Q: What is the starting design, and how does it sit?

A: It is a nanobody against a bacterial nucleotidyltransferase domain protein.

Target: MSDGKFGLSEKLLKSMEDIFKLKPQVERVLIYGSRAKGNYSKGSDIDITIVAPEMNFSEYLRLYSMLEDLEIPYRLDVTKYEMLEDNIKEHIKRVGQEIYNRERS

Starting binder: QVQLVESGGGPVEAGGSLRLSCAASGRTSDIRVMAWFRQAPGKEREFLSVLLWKSGATSIADSVKGRFTMSRDPAKITVYLQMNGLKPEDTAVYYCAAGPRVKHFFYRNYEEIKDWGQGTQVTVSS

Modelled complex:
Amino acid sequence: MSDGKFGLSEKLLKSMEDIFKLKPQVERVLIYGSRAKGNYSKGSDIDITIVAPEMNFSEYLRLYSMLEDLEIPYRLDVTKYEMLEDNIKEHIKRVGQEIYNRERS
Amino acid sequence: QVQLVESGGGPVEAGGSLRLSCAASGRTSDIRVMAWFRQAPGKEREFLSVLLWKSGATSIADSVKGRFTMSRDPAKITVYLQMNGLKPEDTAVYYCAAGPRVKHFFYRNYEEIKDWGQGTQVTVSS
Repeated sequence: MSDGKFGLSEKLLKSMEDIFKLKPQVERVLIYGSRAKGNYSKGSDIDITIVAPEMNFSEYLRLYSMLEDLEIPYRLDVTKYEMLEDNIKEHIKRVGQEIYNRERS
Repeated sequence: QVQLVESGGGPVEAGGSLRLSCAASGRTSDIRVMAWFRQAPGKEREFLSVLLWKSGATSIADSVKGRFTMSRDPAKITVYLQMNGLKPEDTAVYYCAAGPRVKHFFYRNYEEIKDWGQGTQVTVSS
């Protein structure tokens, strides 16, 4: 897409990746929703899910708060994959795209 | 401009149950987090539970785990607190809070939380 994948700047994607790396429990992060499908508009939400089966809820909230501090110019929704309802998991399986993988970064 | 209205409080006998509701209205599109707190006379406001709106994921404070459950109705921008096995020490004003930033609820920075309901009184008799 435009200046970066999913309509997001390379700087923003790198900043998020740097935060994910600080938490060894994060195995993968996927983007889903309109930005993953490629049908987003200007200002579309950023929907990401954290695959982190060993991360407890408190650590997940801490990660979420660190991402909030990036002052992202879009609405950010960070979910924890293991806590999602089945219909959202199915959506992610269909359209989700990996933006971080602990083993390959 | 989010308005939060709690309901469902009242007198109840020890061992009883109540379900509290908190309905959000106004500019609700920015809500990411909704939470329940309580404040007993002479005590500081106590965190009880939090719900992350997008996923419906919840966490409950250890002091009430097993007795209290938070849930939501996604169609109405409404959250609930189901309280079972009520004890006299649960007597308090129960507050709903909402906001756009998870960090304010994680760090318990209550002064940074701007949207609160007016509270609903729960009184548990022995």

Residues are numbered sequentially along each chain, without antibody numbering. All structures and binding changes here are computed predictions, not observations.

The binder's CDR1 lies by target R75 and D77. CDR2 spans target strand residues D47, D77 and T79 and a hydrophobic helical face including F57, Y60, L61 and Y64. CDR3 follows that helix to E68 and D69. Each round is compared with the template, the best design so far.

Q: Binder V102 in CDR3 contacts target L61 and Y64, and its backbone hydrogen-bonds to E68. What does V102->K do to complex formation?

A: It is predicted to be strongly disfavoured. No reliable bound arrangement emerges; a long, charged side chain probably suits this hydrophobic spot poorly.

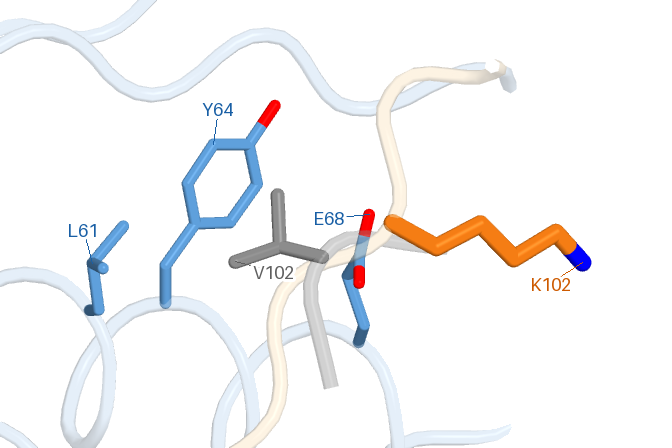
V102->K near target L61, Y64 and E68, with the old side chain gray, the new one orange and target residues blue. In every panel, a dashed line is a polar contact in that particular model; some don't hold up in repeat predictions, and the text doesn't count them.

Q: Binder D30 in CDR1 forms a salt bridge with target R75. Is D30->N an improvement?

A: No, it is predicted to be on par, so the template stays. Asparagine only grazes R75, suggesting the salt bridge contributes little.

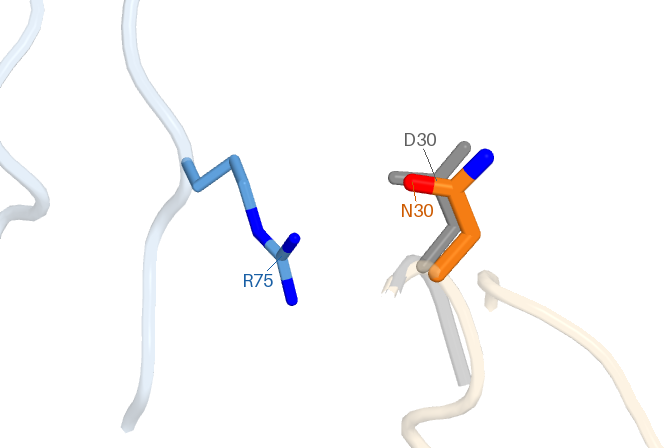
D30->N beside target R75.

Q: Binder L52 in CDR2 nestles among target F57, Y60, L61 and Y64. Does L52->W sacrifice binding strength?

A: Yes, heavily, by prediction. The binder has no dependable placement, perhaps because tryptophan overfills the space.

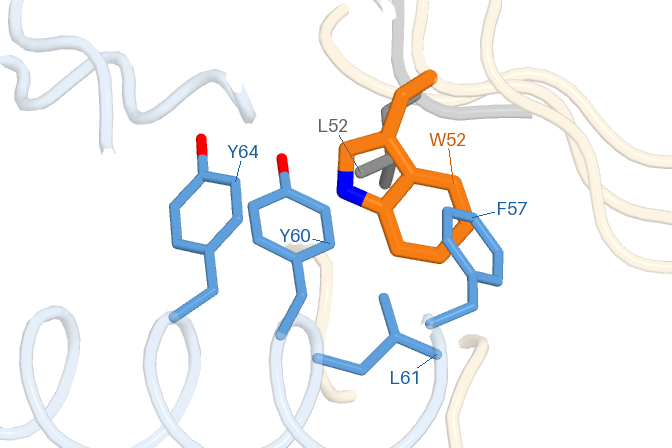
L52->W among target F57, Y60, L61 and Y64.

Q: Binder F106 in CDR3 rests against target S58, L61 and R62. Would F106->L bind better or worse?

A: Better, as modelled, and it becomes the template. Leucine keeps only the L61 contact. Meanwhile binder R32 shifts toward target Y64 and E68, and binder D30 loses its salt bridge. The smaller side chain may let the loops settle more comfortably.

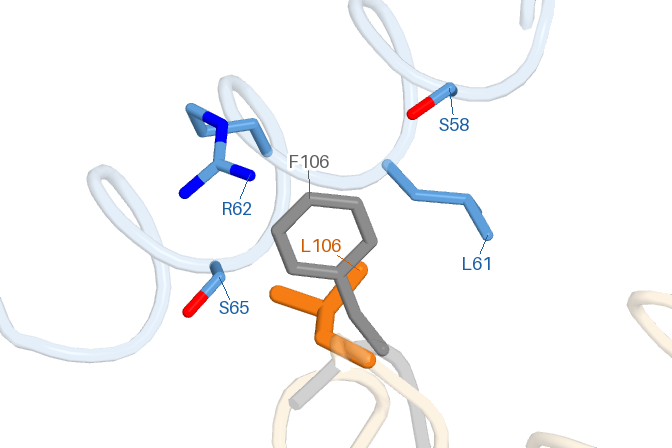
F106->L beside target S58, L61, R62 and S65.

Q: Binder R32 in CDR1 now hydrogen-bonds to target Y64 and the L76 backbone, pairs with E68 and D77, and sits near the like-charged R75. Up, down or flat after R32->I?

A: Predicted binding goes up, and the template now carries F106->L + R32->I. Isoleucine simply leans on target Y64, and binder L106 picks up target R62. Hydrophobic contact and relief from repulsion plausibly outweigh the lost polar bonds.

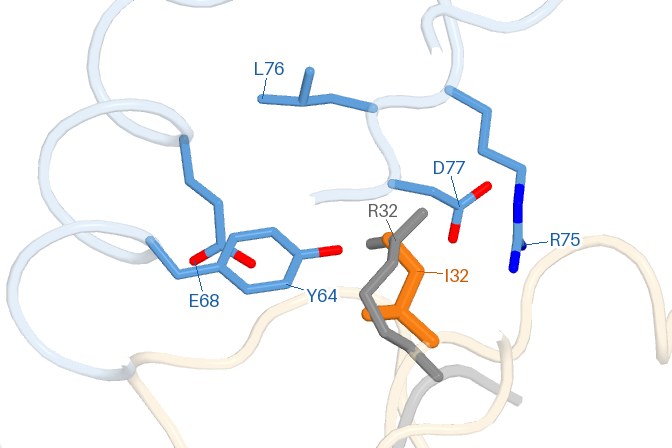
R32->I near target Y64, E68, R75, L76 and D77.

Q: Binder K54 in CDR2 bridges to target D47 and lies along D77 and T79. Which ranks higher, K54->D or the template?

A: The template is predicted to bind far more strongly. Aspartate finds a salt bridge with target R75, but gives up D47 and sits near the negative D77. This acidic patch appears to want a positive charge.

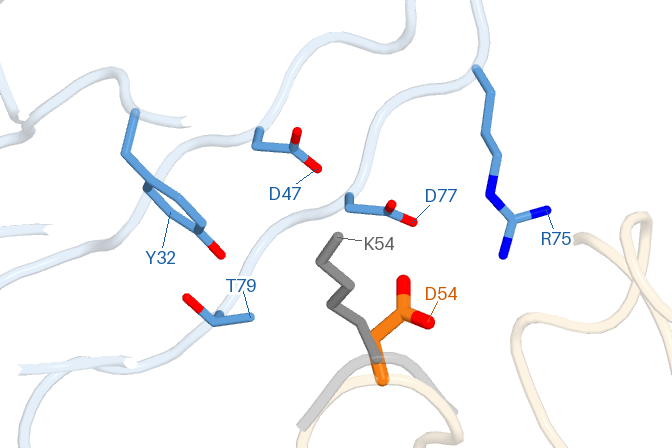
K54->D near target Y32, D47, R75, D77 and T79.

Q: In this template, binder L52 contacts target F57, Y60 and L61. How does L52->A affect complex formation?

A: It is predicted to be strongly disfavoured. Alanine reaches only F57, probably leaving the hydrophobic site underfilled.

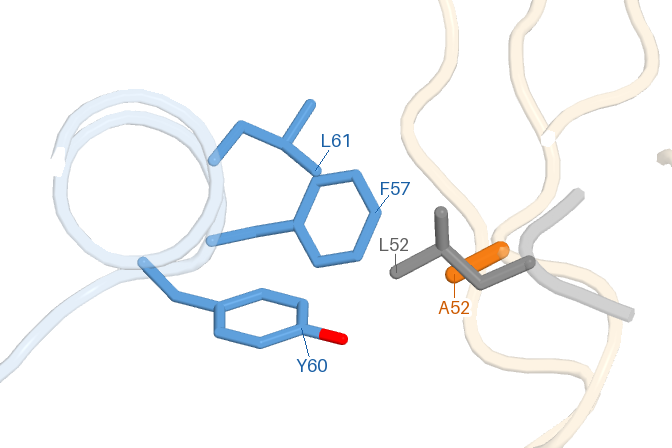
L52->A among target F57, Y60 and L61.

Q: Binder A57 in CDR2 touches target M83. Is A57->V an improvement?

A: No, it is a large predicted step backward. Valine keeps M83 and adds target F57, so the contacts don't explain the drop. A branched side chain might strain the loop.

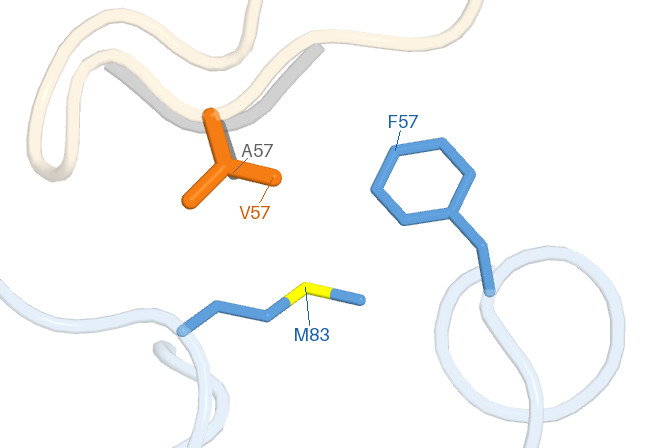
A57->V beside target F57 and M83.

Q: Binder D30 now just brushes target R75. Does D30->G sacrifice strength?

A: Yes, predicted strength falls, although glycine brushes R75 too. Since asparagine was tolerated earlier, added loop flexibility is a likelier cause than lost charge.

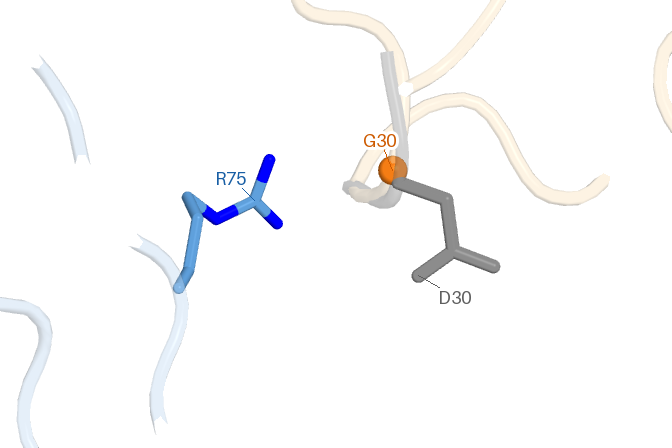
D30->G beside target R75.

Q: Binder L106 lies against target L61 and R62. Is L106->I worth ordering for tighter binding?

A: No, modelled binding drops. Isoleucine keeps L61 but loses R62, and binder V102 loses target L61. Branching nearer the backbone may disturb how CDR3 sits.

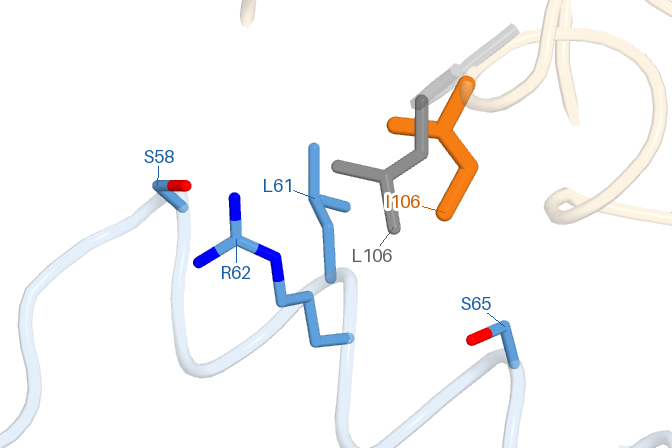
L106->I beside target S58, L61, R62 and S65.

Q: Binder S59 in CDR2 touches target F57. Up, down or flat after S59->Q?

A: Down, by prediction. Glutamine keeps F57 and adds a hydrogen bond to target S58, but binder L52 loses F57 and binder S55 loses target T79. The longer side chain may nudge CDR2 out of place.

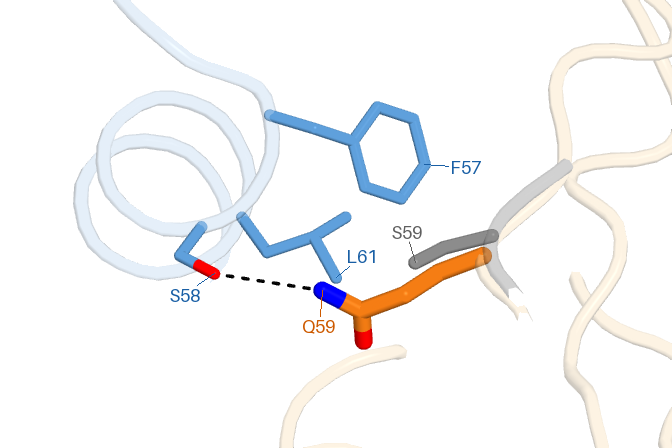
S59->Q near target F57, S58 and L61.

Q: Binder V50 in CDR2 has only marginal contact with target F57. How does V50->F rank against the template?

A: They look equivalent in predicted binding, so the template stays. Phenylalanine reaches target L61, while CDR1 trades its backbone hydrogen bonds to target R75 and its Y64 contact for side-chain contacts with R75. Gains and losses may cancel.

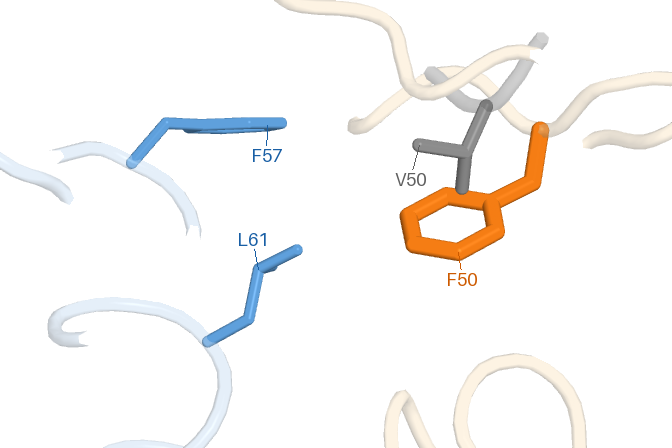
V50->F beside target F57 and L61.

Q: Back at binder L106, against target L61 and R62, what does L106->M do to complex formation?

A: It is predicted to be disfavoured. Methionine keeps both partners, so its own contacts offer little explanation, though binder S55 loses target T79. Leucine's shape may simply fit more snugly.

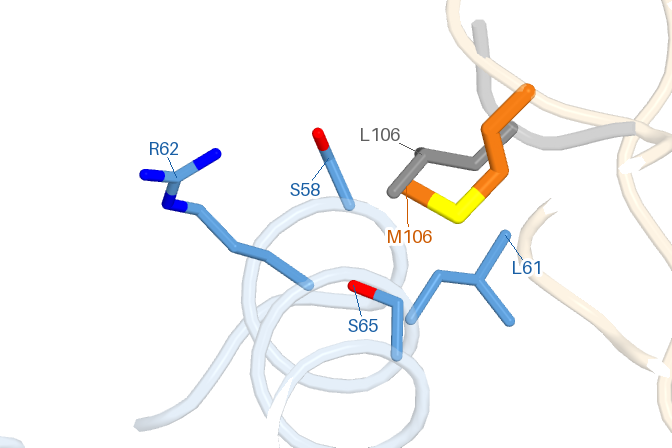
L106->M beside target S58, L61, R62 and S65.

Q: Is L52->Y, replacing the binder leucine that meets target F57, Y60 and L61, an improvement?

A: No, it is predicted to be far worse, with no trustworthy bound structure. Together with tryptophan and alanine, this suggests a site with narrow limits on size.

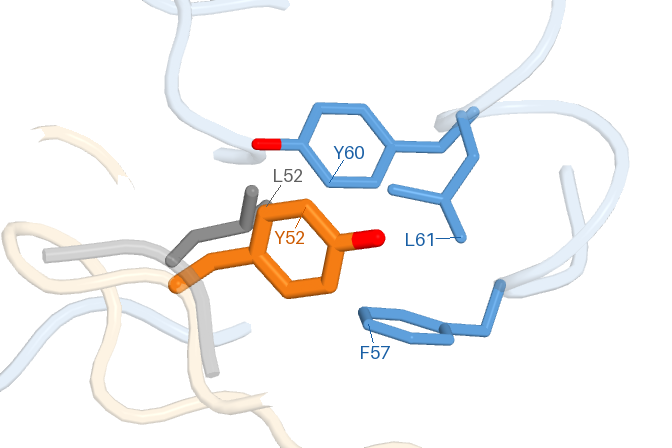
L52->Y among target F57, Y60 and L61.

Q: Binder K103 in CDR3 forms a salt bridge with target D69 and a backbone hydrogen bond to E68. Does K103->N sacrifice strength?

A: Yes, the predicted loss is large. Asparagine hydrogen-bonds to target S65, E68 and D69, but the salt bridge is gone and binder V102 loses target L61. Neutral hydrogen bonds seem a poor substitute for positive charge here.

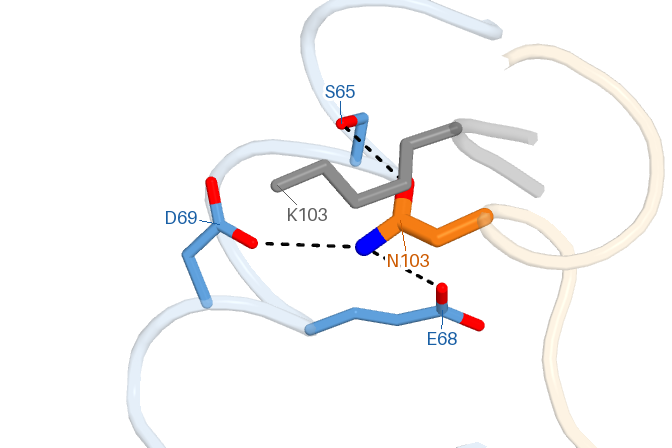
K103->N near target S65, E68 and D69.

Q: Binder I31 in CDR1 hydrogen-bonds to target R75 through its backbone. Would I31->L bind better or worse?

A: Worse, as computed. The hydrogen bond persists and the contacts give no reason. Isoleucine may support the loop's shape better.

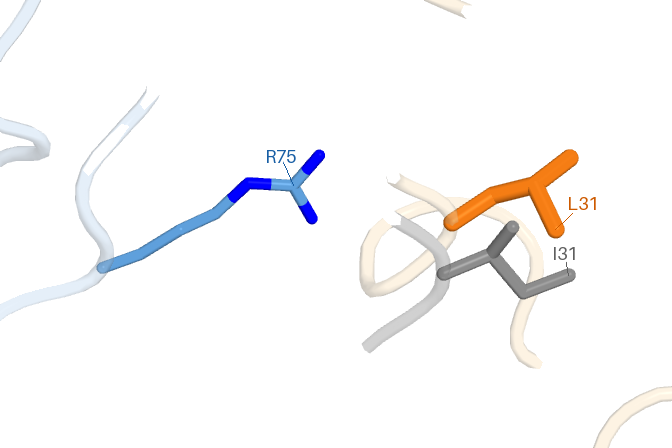
I31->L beside target R75.

Q: Binder I32 leans on target Y64. Up, down or flat after I32->T?

A: Predicted binding goes down. Threonine still touches Y64, but being smaller and more polar, it probably covers the ring less effectively.

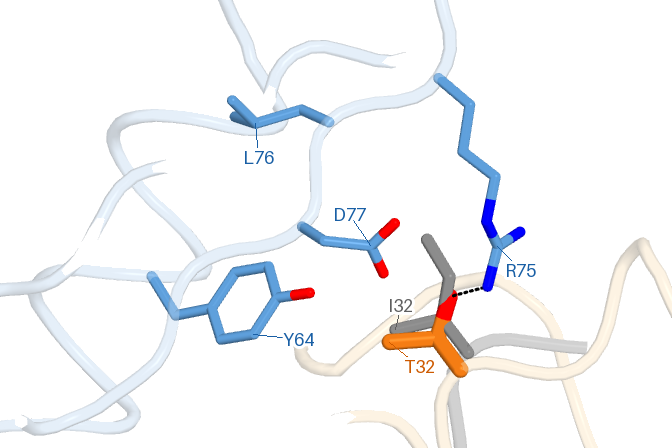
I32->T near target Y64, R75, L76 and D77.

Q: Binder R101 in CDR3 forms salt bridges with target E68 and D69. Which ranks higher, R101->A or the template?

A: The template binds more strongly in the model. Alanine hardly reaches E68, and binder L106 loses target R62. The missing charge pairing is the likely cost.

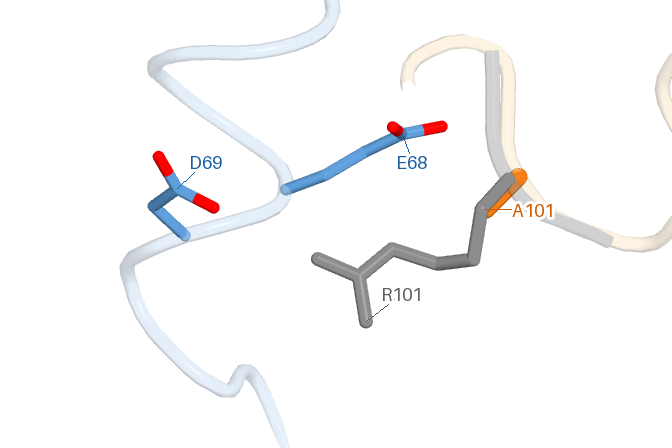
R101->A beside target E68 and D69.

Q: Which design is best overall?

A: The one carrying R32->I + F106->L. It is predicted to bind far better than the start, with a confidently modelled interface.

Final binder: QVQLVESGGGPVEAGGSLRLSCAASGRTSDIIVMAWFRQAPGKEREFLSVLLWKSGATSIADSVKGRFTMSRDPAKITVYLQMNGLKPEDTAVYYCAAGPRVKHFLYRNYEEIKDWGQGTQVTVSS

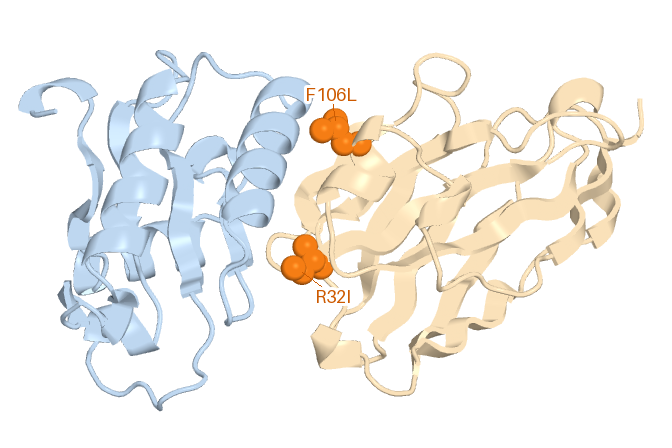
The final complex, with the target pale blue, the binder pale orange and side chains that differ from the start as orange spheres.

Q: What does this target want from a binder?

A: The predictions favour medium-sized aliphatic side chains against the target's helical face from F57 to Y64: leucine at binder 52 and 106, valine at 102 and isoleucine at 32. They also favour positive charges on either side, with binder K54 facing target D47, and binder R101 and K103 facing target E68 and D69.

Binder 57 and 59 do better with their small alanine and serine, and 31 with isoleucine. Position 30 tolerates asparagine and 50 tolerates phenylalanine, without predicted gain.

The predictions argue against aromatics or alanine at binder 52, lysine at 102, glycine at 30, and removing or reversing the positive charge at 54, 101 or 103. Even close substitutes for L106 or I31 fare worse, and extra contacts alone are a poor guide to predicted binding.